# Exploring a nanobody interface with the RRM domain of yeast NAM8

Our target was the RRM domain of NAM8 from Saccharomyces cerevisiae: NQLYMGDLDPTWDKNTVRQIWASLGEANINVRMMWNNTLNNGSRSSMGPKNNQGYCFVDFPSSTHAANALLKNGMLIPNFPNKKLKLNWATS

Our starting binder was this nanobody: EVQLVESGGGLVQPGRSLTLSCAASGFISRFSLVGWYRQAPGKQRELVAAIIGSDNIYADSVKGRFTISRDNAKNSIYLQMNSLRPEDTALYYCAAYSSREARFYWGQGTQVTVSS

In silico complex, binder last:
């Protein structure tokens, strides 16, 4: 019941992704953001500006919800008119 | 490229049964999802039943009435629909999802009409 969600704006956090899915009718989800490690002034710091890696994983309430959500692959995202949903199954 | 061809739709009275069949032109074992979606007039396409890996899943509205199965040797997917209701009236699509290509393959659809 987990989907990959790609082509994220690097500045999005889990609340942004939750709002996107709520606008698409899926309010009961869990999001796992994939974050970058950012070098800051030549040193490594996980505490630097937080940007995601361009993707996250979304857990749906059931496999039925995930299978229906997969139909939305390629759909324009409400309130982000230059972004389309990029979805796939998370498990290989 | 795979082609999916549905058959078995028709007009039936409430309470009766139908079996839908879907013949695939290639190996259905390569797809992460095979199954059936339906679309009633004025509604969005919705999942009816699917096989994902070894699990059969069903929409709540059809649990206990519909049974999905597949025969990998015949490259076929089946939907047994029992106790049909007028609200099951829809165009039923065979579907296969390729995780490698990140896309669905669809049949042409077969019409199921449940009416007195």

The site combined a helical stretch of the target, carrying S63, T64, A67, N68, L70 and L71, with strand residues L87, N88 and W89 and nearby loops. The nanobody's framework met the helix, CDR1 and CDR2 reached W89, and CDR3 spanned helix and strand. Numbering runs sequentially along each chain and follows no antibody scheme.

Every structure and outcome here was computed, and none was measured. Each trial mutated the best design so far, which I'll call the incumbent, and was compared with it.

## Trial 1: I57->W + Y58->H

We began in CDR2, where binder I57 rested against target S63 and the backbone of binder Y58 hydrogen-bonded to target T64. With I57->W + Y58->H, the design ranked far lower, and the nanobody could not be placed reliably on the target. A bulky tryptophan may have crowded the helix, but the pair did not separate the two effects.

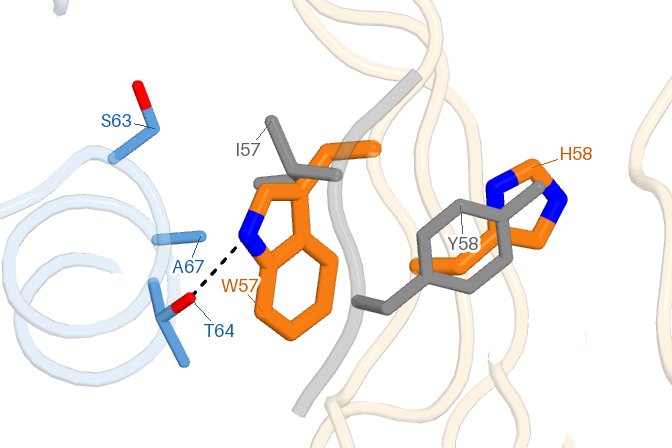
The site of I57->W + Y58->H, with old side chains in gray, new ones in orange, and target S63, T64 and A67 in blue. Dashes in these pictures mark polar contacts in a single prediction; the discussion ignores those that don't recur across predictions.

## Trial 2: V34->I

V34->I enlarged a CDR1 residue that had no consistent contact with the target. Predicted affinity stayed about the same, so the starting design remained the incumbent. Isoleucine did not engage the target either, which probably explains the indifference.

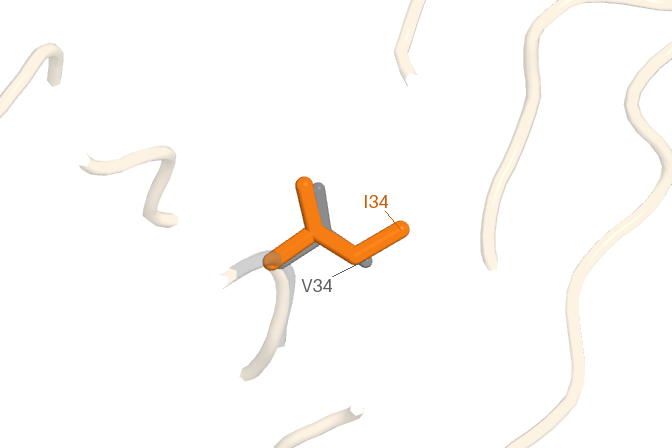
V34->I, with no target residue near enough to draw.

## Trial 3: Y58->T

Y58->T put a small polar residue where the binder's backbone had bonded to target T64. The ranking hardly moved, and the mutation was left behind. Threonine only grazed T64, suggesting that neither the tyrosine ring nor that bond was essential.

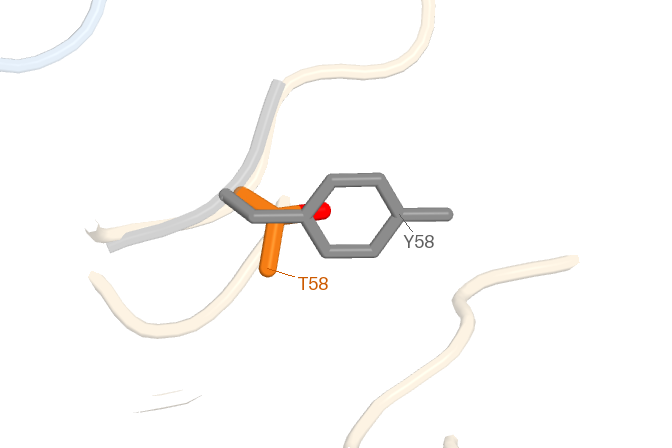
Y58->T, with no target residue within drawing distance.

## Trial 4: L33->G + Y58->F

Binder L33 lay against target W89, while Y58 made its backbone bond to target T64. After L33->G + Y58->F, the modelled interaction got weaker, and no dependable binding arrangement emerged. Since position 58 had tolerated threonine, I would suspect the glycine, which took a hydrophobic partner from W89, although it was never tested alone.

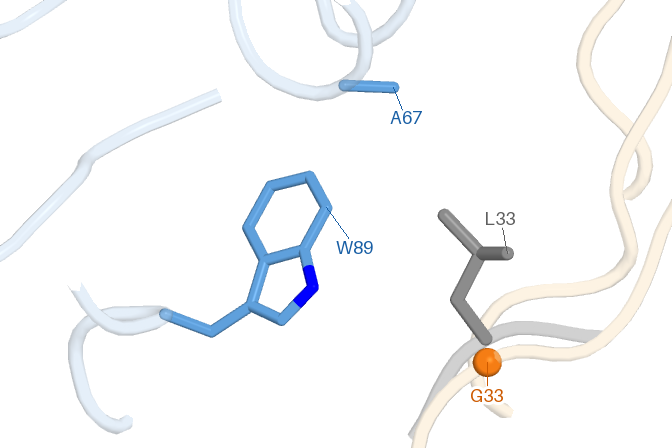
L33->G beside target A67 and W89.

## Trial 5: Y58->R

Y58->R brought a long, positively charged side chain to the position that bonded to target T64. This design ranked about level with the incumbent, which stayed. Like threonine, arginine scarcely reached T64, again implying that the target asked little of this side chain.

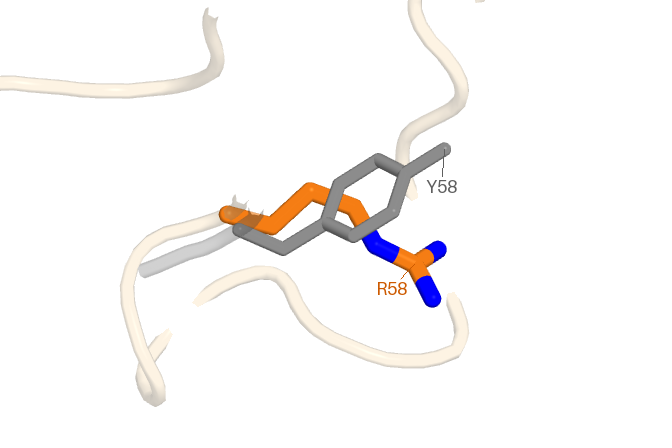
Y58->R, with no target residue close enough to appear.

## Trial 6: V34->I + N56->T

V34->I + N56->T changed one residue in CDR1 and one in CDR2, neither in regular contact with the target. The variant was predicted to bind about as well and was not kept. Both replacements also stayed out of the interface, so they presumably had little to influence.

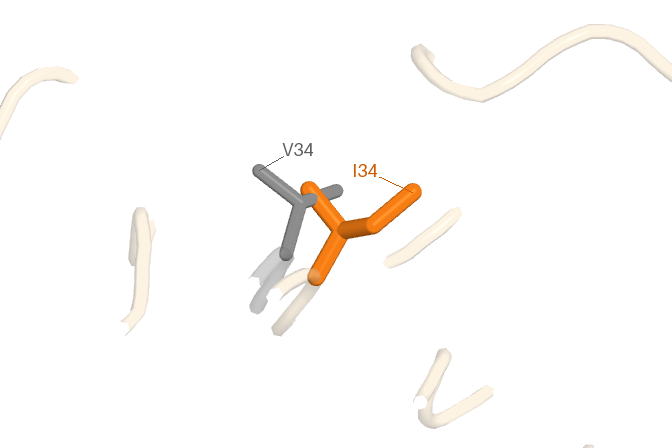
V34->I from this pair, with no target residue near enough to show.

## Trial 7: Y97->F

In CDR3, Y97 sat against target L70 and W89 and hydrogen-bonded to target N88. Y97->F removed just its hydroxyl. Predicted affinity rose, and this design became the incumbent.

Phenylalanine kept the contacts with L70 and W89 and now packed against N88 as well. A hydroxyl gives up its bonds to water on entering an interface, and perhaps the bond to N88 had not repaid that cost.

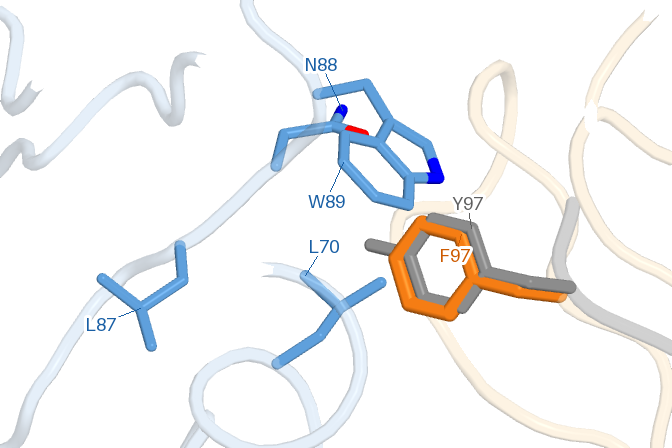
Y97->F among target L70, L87, N88 and W89.

## Trial 8: A59->S

A59->S added a hydroxyl to a CDR2 residue that just brushed target T64. The modelled interaction was essentially unchanged, and alanine stayed. Serine made the same glancing contact, apparently finding no partner on the target for its hydroxyl.

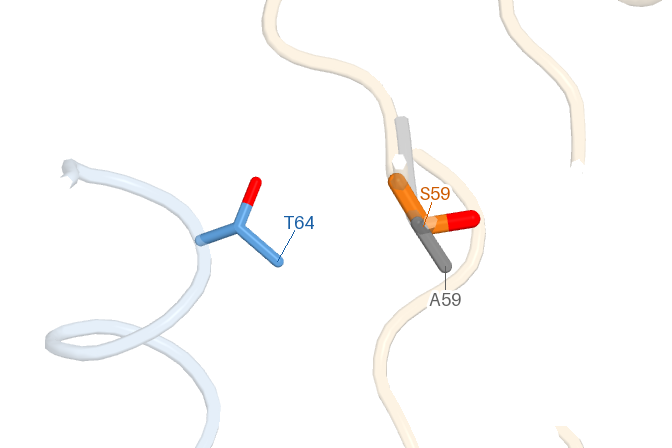
A59->S next to target T64.

## Trial 9: F97->R

F97->R exchanged the ring lying against target L70, N88 and W89 for a flexible, charged chain. The design was predicted to bind worse. Arginine still touched L70 and hydrogen-bonded to N88 and the backbone of target L87, but it lost W89. Those bonds probably could not compensate for removing a ring and placing a charge against a largely hydrophobic patch.

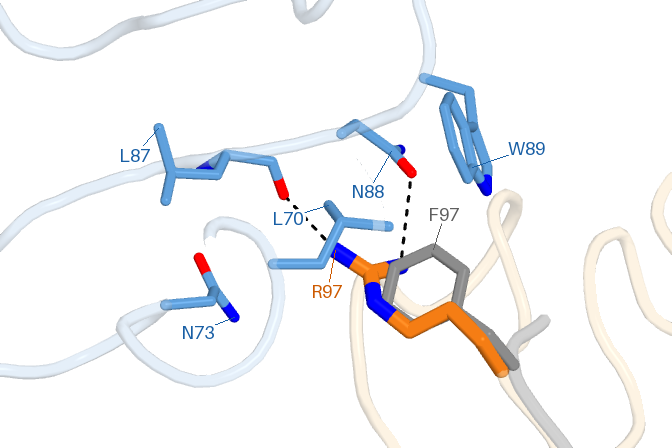
F97->R with target L70, N73, L87, N88 and W89.

## Trial 10: D55->E + F97->Q

D55->E + F97->Q altered a CDR2 residue with no lasting target contact, together with the ring that met target L70, N88 and W89. Predicted affinity fell sharply, and the complex was too uncertain to read contacts from. Replacing the ring with a flexible, polar amide seems the likelier cause, though I cannot exclude a contribution from D55->E.

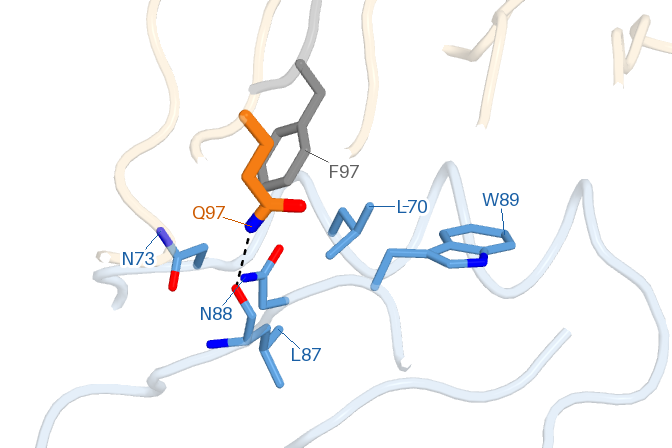
F97->Q with target L70, N73, L87, N88 and W89.

## Trial 11: F104->L

Further along CDR3, F104 covered both L70 and L71 on the target helix. F104->L, a smaller but still hydrophobic substitution, ranked lower. Leucine reached only L71. Elsewhere, binder L33 gained contact with target A67, and binder Y58 lost its backbone bond to target T64. My reading is that the broad ring bridged the two leucines, and the interface shifted without it.

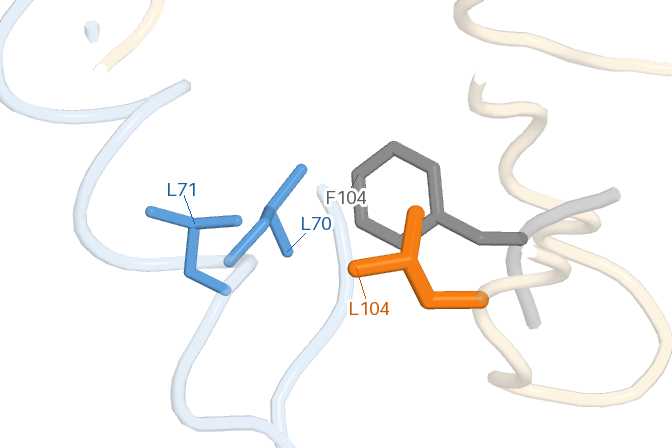
F104->L facing target L70 and L71.

## Trial 12: F97->H

F97->H offered a smaller, more polar ring in place of the one touching target L70, N88 and W89. The two designs ranked about equally, so phenylalanine remained. Histidine retained only the L70 contact, and binder S99 lost a hydrogen bond to N88. The contacts do not explain the tie, although a compact, flat ring may itself suit this position.

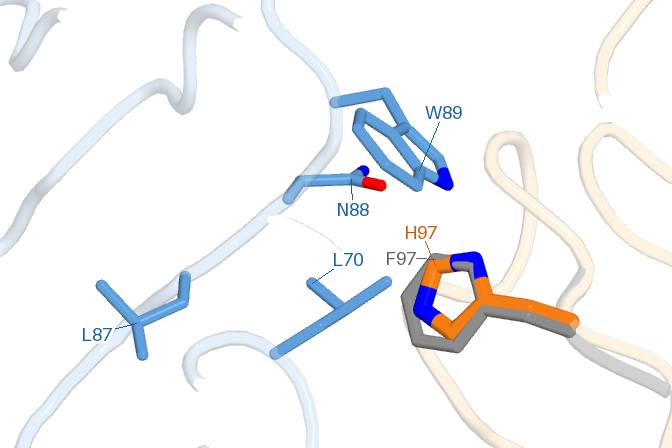
F97->H among target L70, L87, N88 and W89.

## Trial 13: S32->R

Back in CDR1, S32 hydrogen-bonded to target W89. With S32->R, the modelled interaction got stronger, and R32 joined F97 in the incumbent. Arginine traded the hydrogen bond for packing against W89. Its long chain and flat guanidinium group can cover much more of a tryptophan than serine can, which plausibly accounts for the gain.

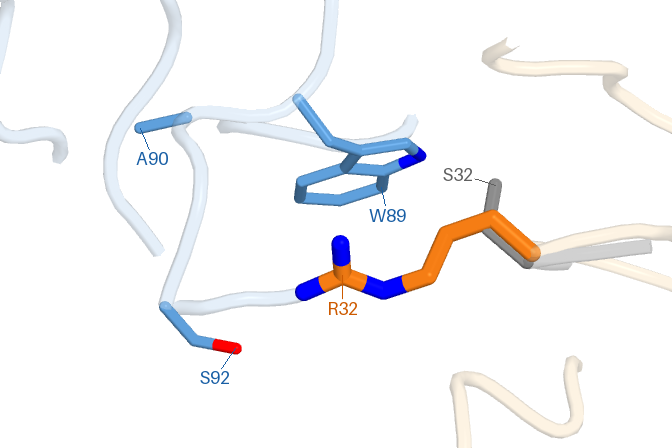
S32->R near target W89, A90 and S92.

## Trial 14: L33->M + I52->L

In this incumbent, binder L33 only skimmed target A67 and W89, while I52 in CDR2 leaned on W89. L33->M + I52->L reshaped both side chains while keeping them hydrophobic. The design was predicted to bind better, and both mutations were carried forward.

M33 and L52 each packed against W89, and in the resulting design binder R32 also hydrogen-bonded to the side chain and backbone of target T91. The pair may have fitted more closely around the tryptophan, but neither mutation can take the credit alone.

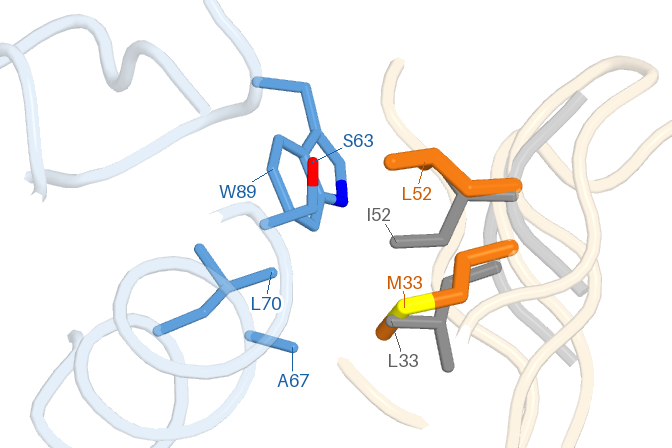
L33->M + I52->L with target S63, A67, L70 and W89.

## Trial 15: M33->V

M33->V put a short, branched side chain where methionine had met target W89. The modelled interaction got much weaker. Valine still touched W89, so the contacts alone do not account for the drop. Position 33 may need more reach, or may tolerate branching next to the backbone poorly.

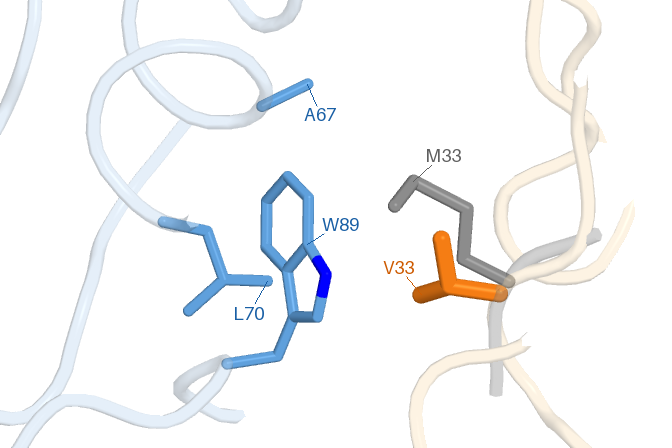
M33->V beside target A67, L70 and W89.

## Trial 16: R32->S + M33->L

R32->S + M33->L restored two starting residues in CDR1. Both outgoing side chains had contacted target W89, and arginine had also bonded to target T91. Predicted affinity fell. Serine regained its hydrogen bond to W89 and leucine lay against that ring, but the T91 bonds were gone. Losing them, along with arginine's packing, is a reasonable explanation given trial 13, though the share due to M33->L is unknown.

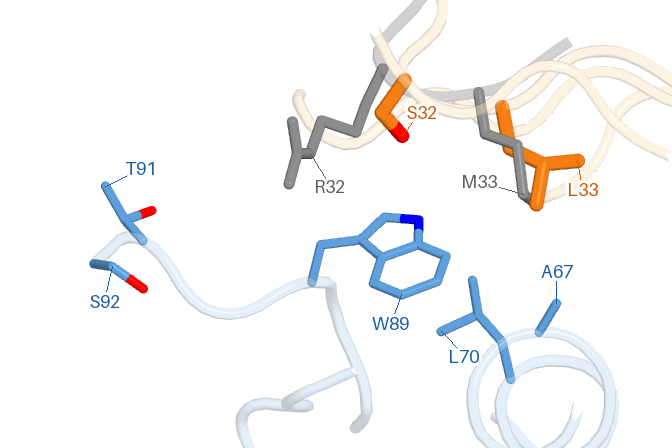
R32->S + M33->L with target A67, L70, W89, T91 and S92.

## Trial 17: R32->T + L52->Y

R32->T + L52->Y shortened one binder neighbour of target W89 and enlarged another, replacing the arginine that also bonded to target T91. This design ranked lower, and the incumbent stood. Both new residues contacted W89, but threonine made no bonds to T91. That loss, crowding by tyrosine, or both could have been responsible.

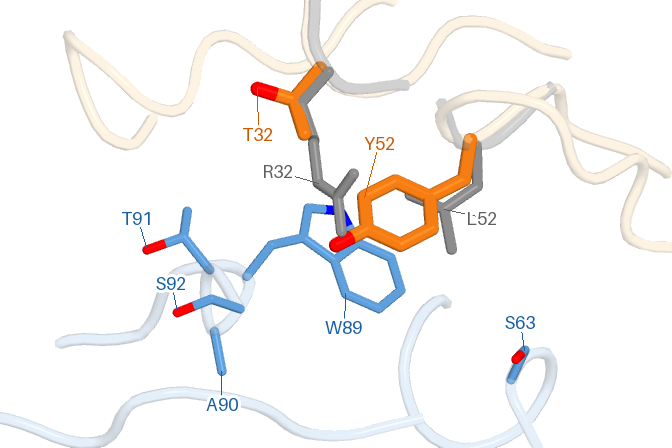
R32->T + L52->Y with target S63, W89, A90, T91 and S92.

## S32->R + L33->M + I52->L + Y97->F

The best design overall carried these four mutations. It ranked far higher than the start, and its interface was predicted with confidence.

Here is its sequence: EVQLVESGGGLVQPGRSLTLSCAASGFISRFRMVGWYRQAPGKQRELVAAILGSDNIYADSVKGRFTISRDNAKNSIYLQMNSLRPEDTALYYCAAFSSREARFYWGQGTQVTVSS

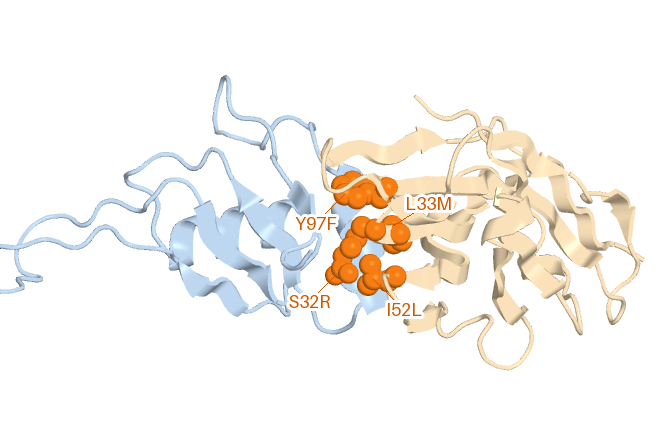
The whole final complex, with the target in pale blue, the binder in pale orange, and side chains that differ from the start as orange spheres.

## What this target wants from a binder

So what did the predictions favor? First, they favored surrounding target W89, using an arginine at binder position 32 that also reached target T91, and the hydrophobic pair M33 and L52. Second, they favored rings over target L70. At binder position 97, phenylalanine outranked tyrosine and histidine did about as well as phenylalanine, while F104 bridged target L70 and L71.

Other contacts persisted without being tested by mutation. Framework residues Y37, L47 and W106 held the target helix, and in CDR3, S99 and A102 hydrogen-bonded to target N88 and N73, respectively. The single mutations at binder positions 34, 58 and 59 made little difference, as did the pair that included position 56.

The predictions argued against valine at binder position 33, arginine at 97 and leucine at 104. Glycine at 33, tryptophan at 57, glutamine at 97, threonine at 32 and tyrosine at 52 deserve caution too, though each appeared only in a pair. On this surface, well-shaped packing was generally favored, and giving it up for extra hydrogen bonds was not.